Interviewer: The surface in question is a patch of strands and adjoining loops on a heparinase II/III-like C-terminal domain-containing protein from Caulobacteraceae, and the binder covering it is a nanobody.

The target sequence is: MAIRFHLAPNVRATIARDQRSVLIQGPTTPAWWLRNDAAEVAIEHSVHYEDGLPRQTSQVVLRARAPAGAGARIRWKLAQVPPQA

The starting nanobody is: QVQLQESGGGLVQAGGSLRLSCAASGSTDRILMLGWYRQAPGKEREFVAGILLGIITVYADSVKGRFTISRDNDTVYLQMNSLKPEDTAVYYCAAAVPGLYDYGPEDLYWGQGTQVTVSS

Modelled complex:
Amino acid sequence: MAIRFHLAPNVRATIARDQRSVLIQGPTTPAWWLRNDAAEVAIEHSVHYEDGLPRQTSQVVLRARAPAGAGARIRWKLAQVPPQA
Amino acid sequence: QVQLQESGGGLVQAGGSLRLSCAASGSTDRILMLGWYRQAPGKEREFVAGILLGIITVYADSVKGRFTISRDNDTVYLQMNSLKPEDTAVYYCAAAVPGLYDYGPEDLYWGQGTQVTVSS
């Protein structure tokens, strides 16, 4: 099971050093953390359609590990990057 | 406080289409995510699609390529194409706001739900 976060063009995603949290940065907005409990996090190619025209972009992919005999779930949330000293 | 009101559910034959709407009101400037969950009888409520920060769209694998989420101001739409009997469920609009770090069901604002029934 996977959850796919399709980014608008000019939005960047960077996987943090813990291989889990993902930093989401738009061109003019504060940065956000995509916190999650996924077993695997990756950045993959994506396409965004605008007015019928495809535009190349990226997607964040959260994958669950499916344990034997149990359903898979992925929780996620957004947290604004706090101002840092 | 955020209030959510769904509309657009109904009965449709397999292969058909429906368009759900969700109007948000109240403290809508604080909404980080606006989207849809669904709950079939005897199952847990599951995520369907969402728009995050106005710049990220998210789809569950079971609906990707068939459902399209879009937003106009404080209204979110779910265009559901190529509907299958397994899409039958109550569809709930949901919203997340700042100050919570876990988006479980208790951490979201919910609408009343709208029934979608897909007959074969």
């Amino acid at each position: 099971m996977a959850i796919r976060f399709h980014l608008a063009p000019n939005v960047r995603a960077t996987i943090a050093r813990d291989q889990r949290s993902v930093l989401i940065q738009g061109p003019t907005t504060p940065a956000w953390w995509l916190r999650n409990d996924a077993a695997e996090v990756a950045i993959e190619h994506s396409v965004h359609y605008e007015d019928g025209l495809p535009r190349q972009t990226s997607q964040v992919v959260l994958r669950a590990r499916a344990p034997a005999g149990a359903g898979a779930r992925i929780r996620w949330k957004l947290a604004q990057v706090p101002p840092q000293a | 406080q955020v209030q959510l009101q769904e509309s657009g559910g109904g009965l449709v034959q397999a292969g058909g289409s429906l368009r759900l709407s969700c109007a948000a009101s109240g403290s809508t400037d604080r909404i980080l995510m606006l989207g849809w969950y669904r709950q079939a009888p005897g199952k847990e409520r599951e995520f369907v699609a969402g728009i995050l920060l106005g710049i990220i769209t998210v789809y569950a694998d079971s609906v990707k390529g068939r459902f399209t989420i879009s937003r106009d101001n404080d209204t979110v739409y779910l265009q559901m194409n190529s509907l299958k009997p397994e899409d039958t469920a109550v569809y709930y609009c949901a919203a997340a706001v700042p100050g919570l770090y876990d988006y479980g069901p208790e951490d979201l604002y919910w609408g009343q739900g709208t029934q979608v029934t897909v007959s074969s």

Designer: All structures and binding effects here are computed predictions, not experimental findings. Numbering runs sequentially along each chain, without an antibody scheme. The nanobody's CDR2 lies along the target strand containing F5 and H6, while CDR1 and CDR3 meet the target's W32 and its strand from W76 to A79.

Interviewer: Take L32F+V58F. In CDR1, L32 rests on the target's W32 and L78; in CDR2, V58 touches target F5. Is this mutant predicted to be a poorer binder?

Designer: Yes, poorer, and the model finds no reliable way to dock it. One or both rings may be too bulky.

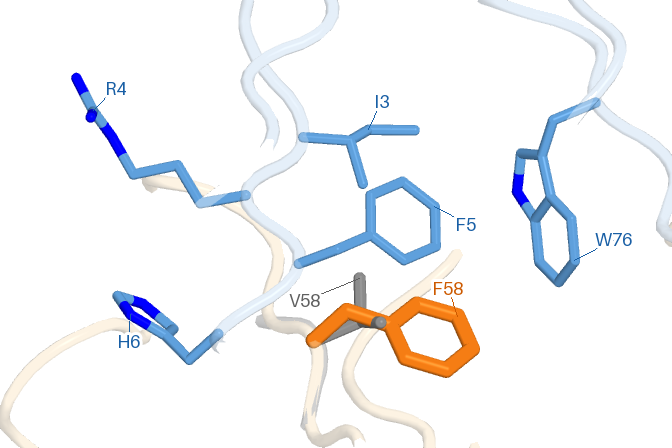
V58F beside target I3, R4, F5, H6 and W76, with the old side chain gray, the new one orange and target residues blue. These views use one predicted model apiece and draw its polar contacts as dashes; the text follows the consensus of the predictions, so the two can differ.

Interviewer: In CDR2, I55 touches target V11 and makes a backbone hydrogen bond with A8, while I56 nestles against target F5, L7 and I24. Does binding get worse or better with I55L+I56T?

Designer: Worse, most likely, with no dependable modelled complex. Threonine brings a hydroxyl to an oily patch, which could be costly.

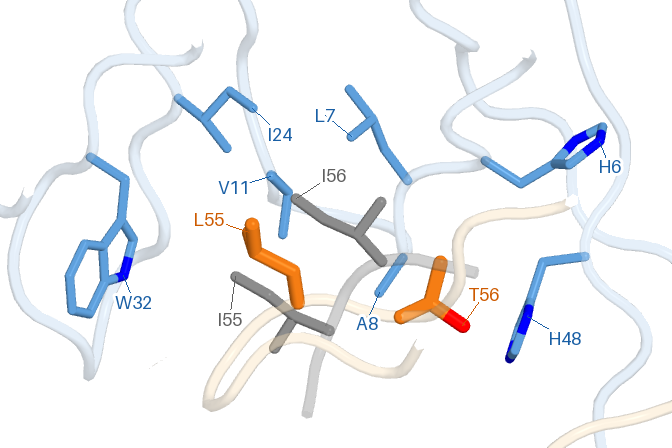
I55L+I56T near target L7, A8, V11 and I24.

Interviewer: Would I55V+I56T, at the same hydrophobic spot, be worth keeping?

Designer: No, predicted binding declines, and the docking is again uncertain. Suspicion falls on the shared I56T, though it never appears alone.

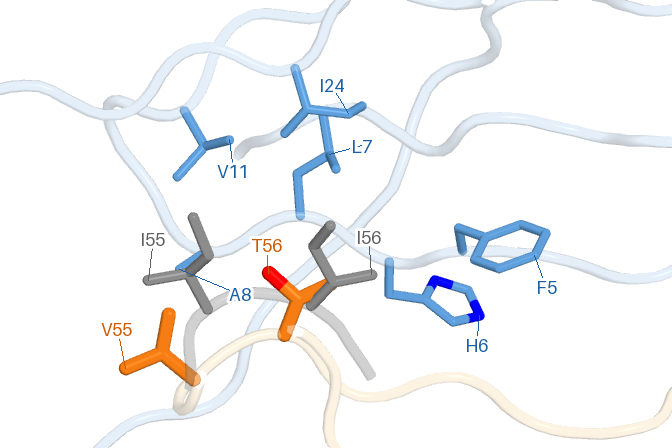
I55V+I56T, laid onto the earlier design's pose, near target F5, L7, V11 and I24.

Interviewer: In CDR3, D102 grazes target R75 and K77, and Y103 lies against W76 and K77. Judge D102G+Y103W: does predicted binding drop?

Designer: No, it holds steady. G102 skims target L78 and A79, while W103 contacts W76 and L78 and bonds to L78 backbone to backbone. But binder L32 loses L78 and M33 loses W76, perhaps cancelling any gain.

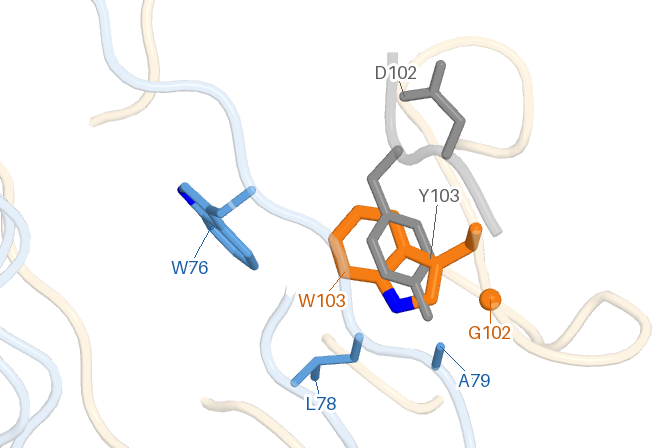
D102G+Y103W near target W76, L78 and A79, with the old binder laid onto the new pose.

Interviewer: V58 touches target F5, and CDR3's P105 has no lasting contact. Will V58A+P105D let the binder engage more strongly?

Designer: Yes, far more strongly in the prediction, making this the best design so far. A58 still touches F5, and D105 forms a salt bridge with target R73. In the framework, F47 gains target I3 and D61 pairs its backbone with A2, although Y103 leaves W76. Alanine may let the strands settle closer, but the new charge pair could also contribute.

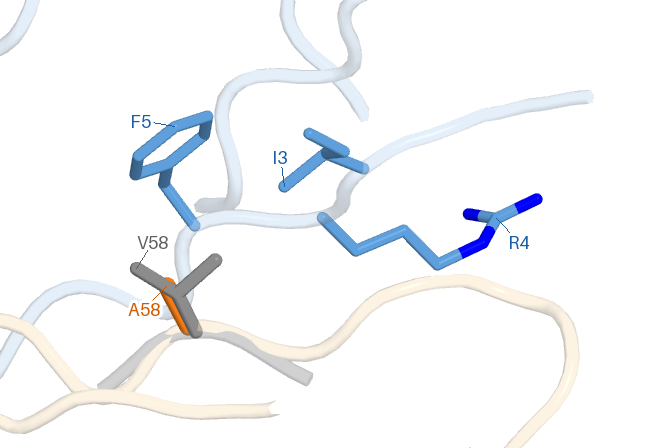
V58A beside target I3, R4 and F5.

Interviewer: Building on that, consider L53I+Y59L in CDR2. L53 contacts target W32 and L78; Y59 leans on H6 and has a backbone bond with R4. Is this a poorer binder?

Designer: Yes, it is predicted to be poorer. L59 keeps the backbone bond but loses H6, and I53 makes no lasting contact. The lost packing plausibly accounts for it.

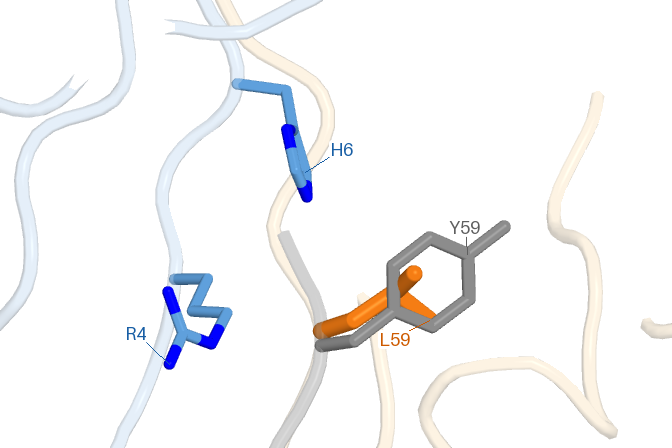
Y59L beside target R4 and H6.

Interviewer: L53 sits on target W32 and L78, and Y103 now meets L78 through both packing and a backbone bond. Worse or better with L53V+Y103E?

Designer: Most likely neither. V53 retains both partners, while E103 loses its hold, so Y103 seems dispensable. The contacts don't explain why valine stays engaged where isoleucine does not.

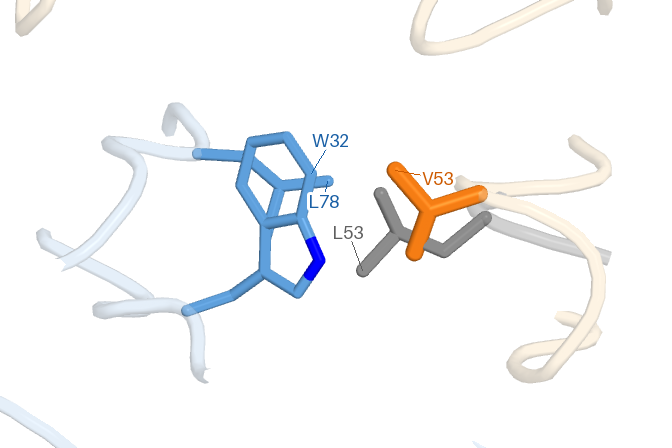
L53V beside target W32 and L78.

Interviewer: A58 touches target F5, and CDR3's Y101 has a backbone bond with Q80. Would A58V+Y101G be worth adopting?

Designer: No, predicted binding declines sharply. V58 still meets F5, but G101 loses the Q80 bond and only brushes K77. This fits a preference for a small residue at 58, though glycine may also loosen CDR3.

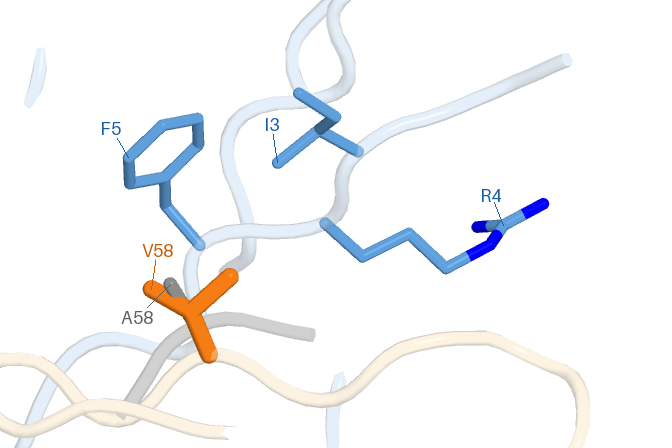
A58V beside target I3, R4 and F5.

Interviewer: T57 pairs its backbone with target H6, and Y59 pairs with R4 while leaning on H6. Judge T57Q+Y59L: does binding drop?

Designer: No, it holds steady in the model. Both backbone bonds survive, as such bonds need no particular side chain. That points to L53I as the likelier cause of the decline with L53I+Y59L.

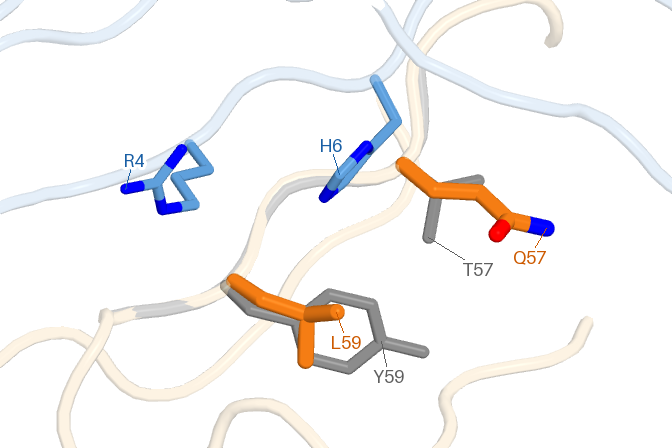
T57Q+Y59L beside target R4 and H6.

Interviewer: CDR2's L52 sits among target F5, W76 and L78, and D102 now forms a salt bridge with K77. Will L52W+D102R engage more strongly?

Designer: No, far less strongly by prediction, and no convincing complex emerges. Tryptophan may overfill the site, and arginine puts a positive charge near the target's lysine.

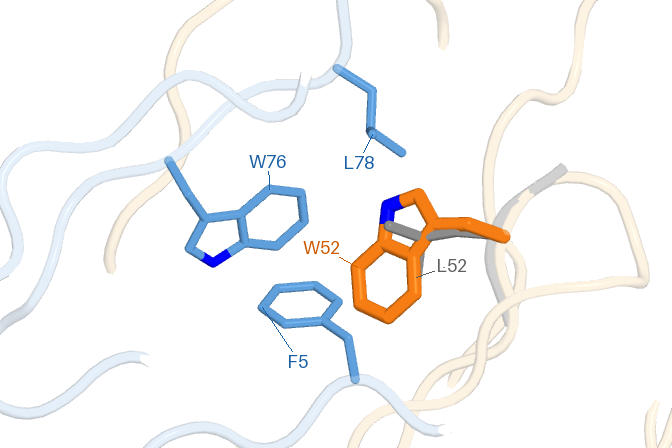
L52W beside target F5, W76 and L78.

Interviewer: Starting from those same contacts, is L52F+D102N a poorer binder?

Designer: No, it is predicted to be equivalent. F52 keeps target F5 and W76 but not L78, and N102 gives up the salt bridge. At target W76, binder Y37 gains a hydrogen bond and L108 gains contact as F47 withdraws. The interface apparently adjusts to the smaller ring and neutral amide.

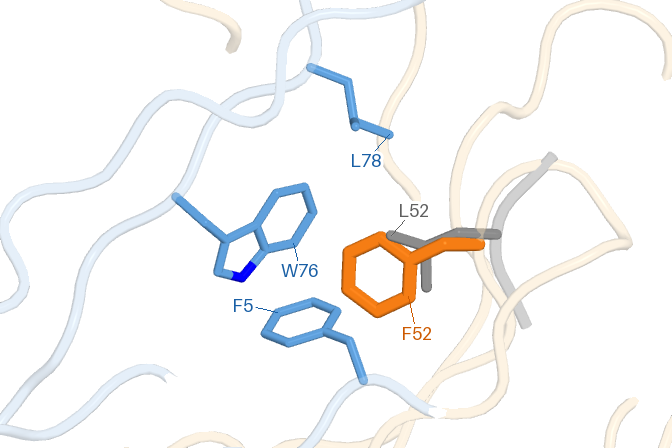
L52F beside target F5, W76 and L78.

Interviewer: L32 now rests on just target W32, and CDR3's A96 has no steady partner. Worse or better with L32V+A96Q?

Designer: Better, most likely, so this becomes the best design so far. V32 touches target W32 and L78, Q96 lies against L78 and hydrogen bonds to its backbone, and binder P98 comes onto W32. Glutamine's reach and valine's compactness may both help.

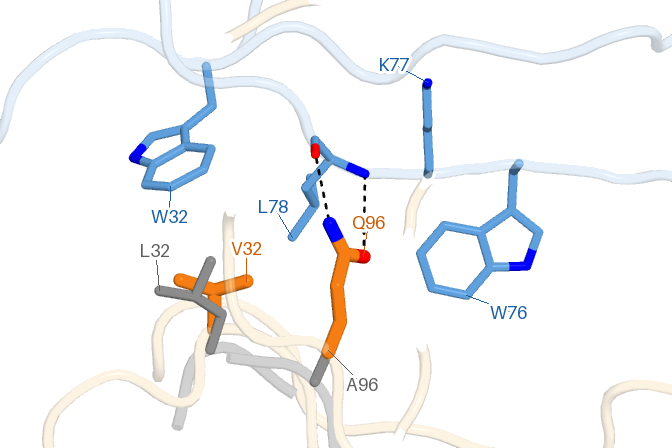
L32V+A96Q near target W32, W76, K77 and L78.

Interviewer: In that design, L52 contacts target F5, W76 and L78, and CDR3's P98 rests on W32. Would L52F+P98S be worth keeping?

Designer: No, predicted binding declines steeply. F52 keeps those partners, but S98 only skims target W32 and Q80. Binder V32 and L53 both lose L78, though Y101 gains P83. Since L52F was tolerated earlier, the small, polar serine is the likelier cause.

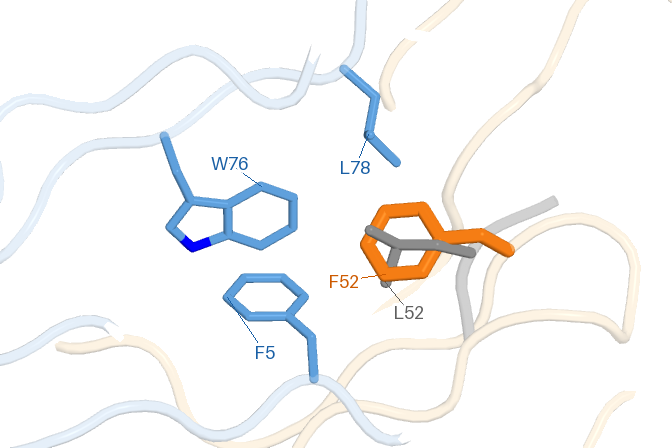
L52F beside target F5, W76 and L78.

Interviewer: T57 and Y59 hold target H6 and R4 through their backbones. Judge T57E+Y59Q: does binding drop?

Designer: No, it is expected to hold steady. Both bonds persist, and binder D61 adds packing against target R4. Again the backbone seems to do the work.

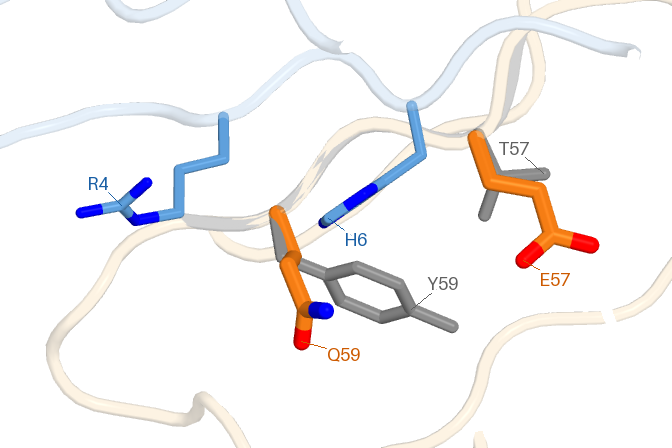
T57E+Y59Q beside target R4 and H6.

Interviewer: D102 now only grazes target A79, and Y103 has no steady contact. Will D102G+Y103S engage more strongly?

Designer: No, about as strongly in the model. G102 brushes target A79 and Q80, S103 stays unengaged, and Y101 picks up P83. The old side chains probably had little to lose.

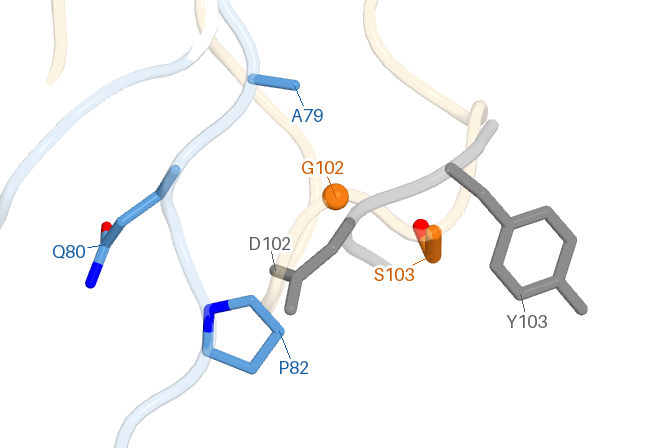
D102G+Y103S near target A79, Q80 and P82.

Interviewer: P98 rests on target W32, and CDR3's E106 has no lasting partner. Is P98L+E106T a poorer binder?

Designer: No, it is predicted to be a better one, and is carried forward. L98 spans target W32 and Q80, and T106 hydrogen bonds to the backbone of L78. Binder G104 pairs its backbone with Q80, D105 forms a salt bridge with K77, and Q96 shifts its packing from L78 to W76. Together the replacements seem to seat CDR3 more fully along this strand.

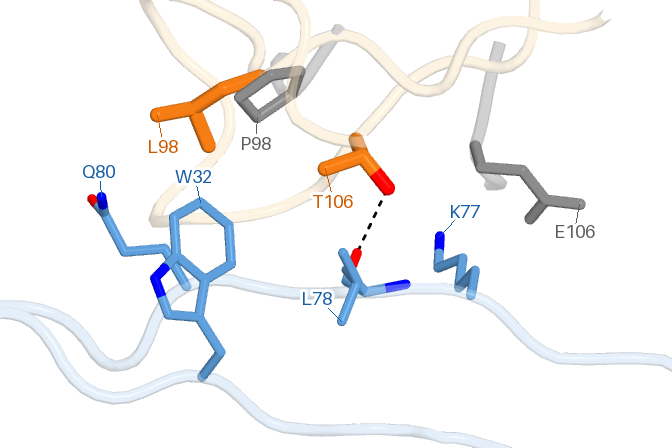
P98L+E106T near target W32, K77, L78 and Q80.

Interviewer: Which design is best overall?

Designer: That one, carrying L32V+V58A+A96Q+P98L+P105D+E106T. Its interface is modelled with confidence, and it is predicted to bind far better than the starting nanobody.

Its sequence is: QVQLQESGGGLVQAGGSLRLSCAASGSTDRIVMLGWYRQAPGKEREFVAGILLGIITAYADSVKGRFTISRDNDTVYLQMNSLKPEDTAVYYCAAQVLGLYDYGDTDLYWGQGTQVTVSS

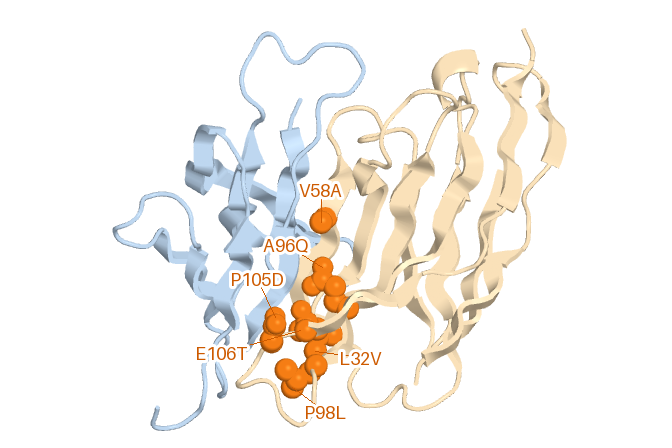
The whole final complex, with the target pale blue, the binder pale orange and side chains that differ from the start as orange spheres.

Interviewer: What does this target want from a binder?

Designer: The predictions favor hydrophobic cover for the target's F5, W32, W76 and L78, supplied by binder V32, M33, F47, L52, L53 and L98, with I56 against target F5, L7 and I24. They favor backbone pairing with the strand from A2 to A8, where binder positions 57 and 59 accept varied side chains and 58 appears to prefer alanine.

Along the target's other strand, they favor polar groups at binder 96 and 106 that can bond to L78's backbone. Acidic residues suit the nearby positive charges, with binder E44 meeting target R73, D61 meeting R4 and D105 meeting K77. Positions 102 and 103 are fairly permissive.

Because the replacements come in pairs, the cautions are inferences. The predictions argue against small polar residues at 56 and 98, phenylalanine at 32 and 58 together, tryptophan at 52 with arginine at 102, isoleucine at 53, and valine at 58 with glycine at 101.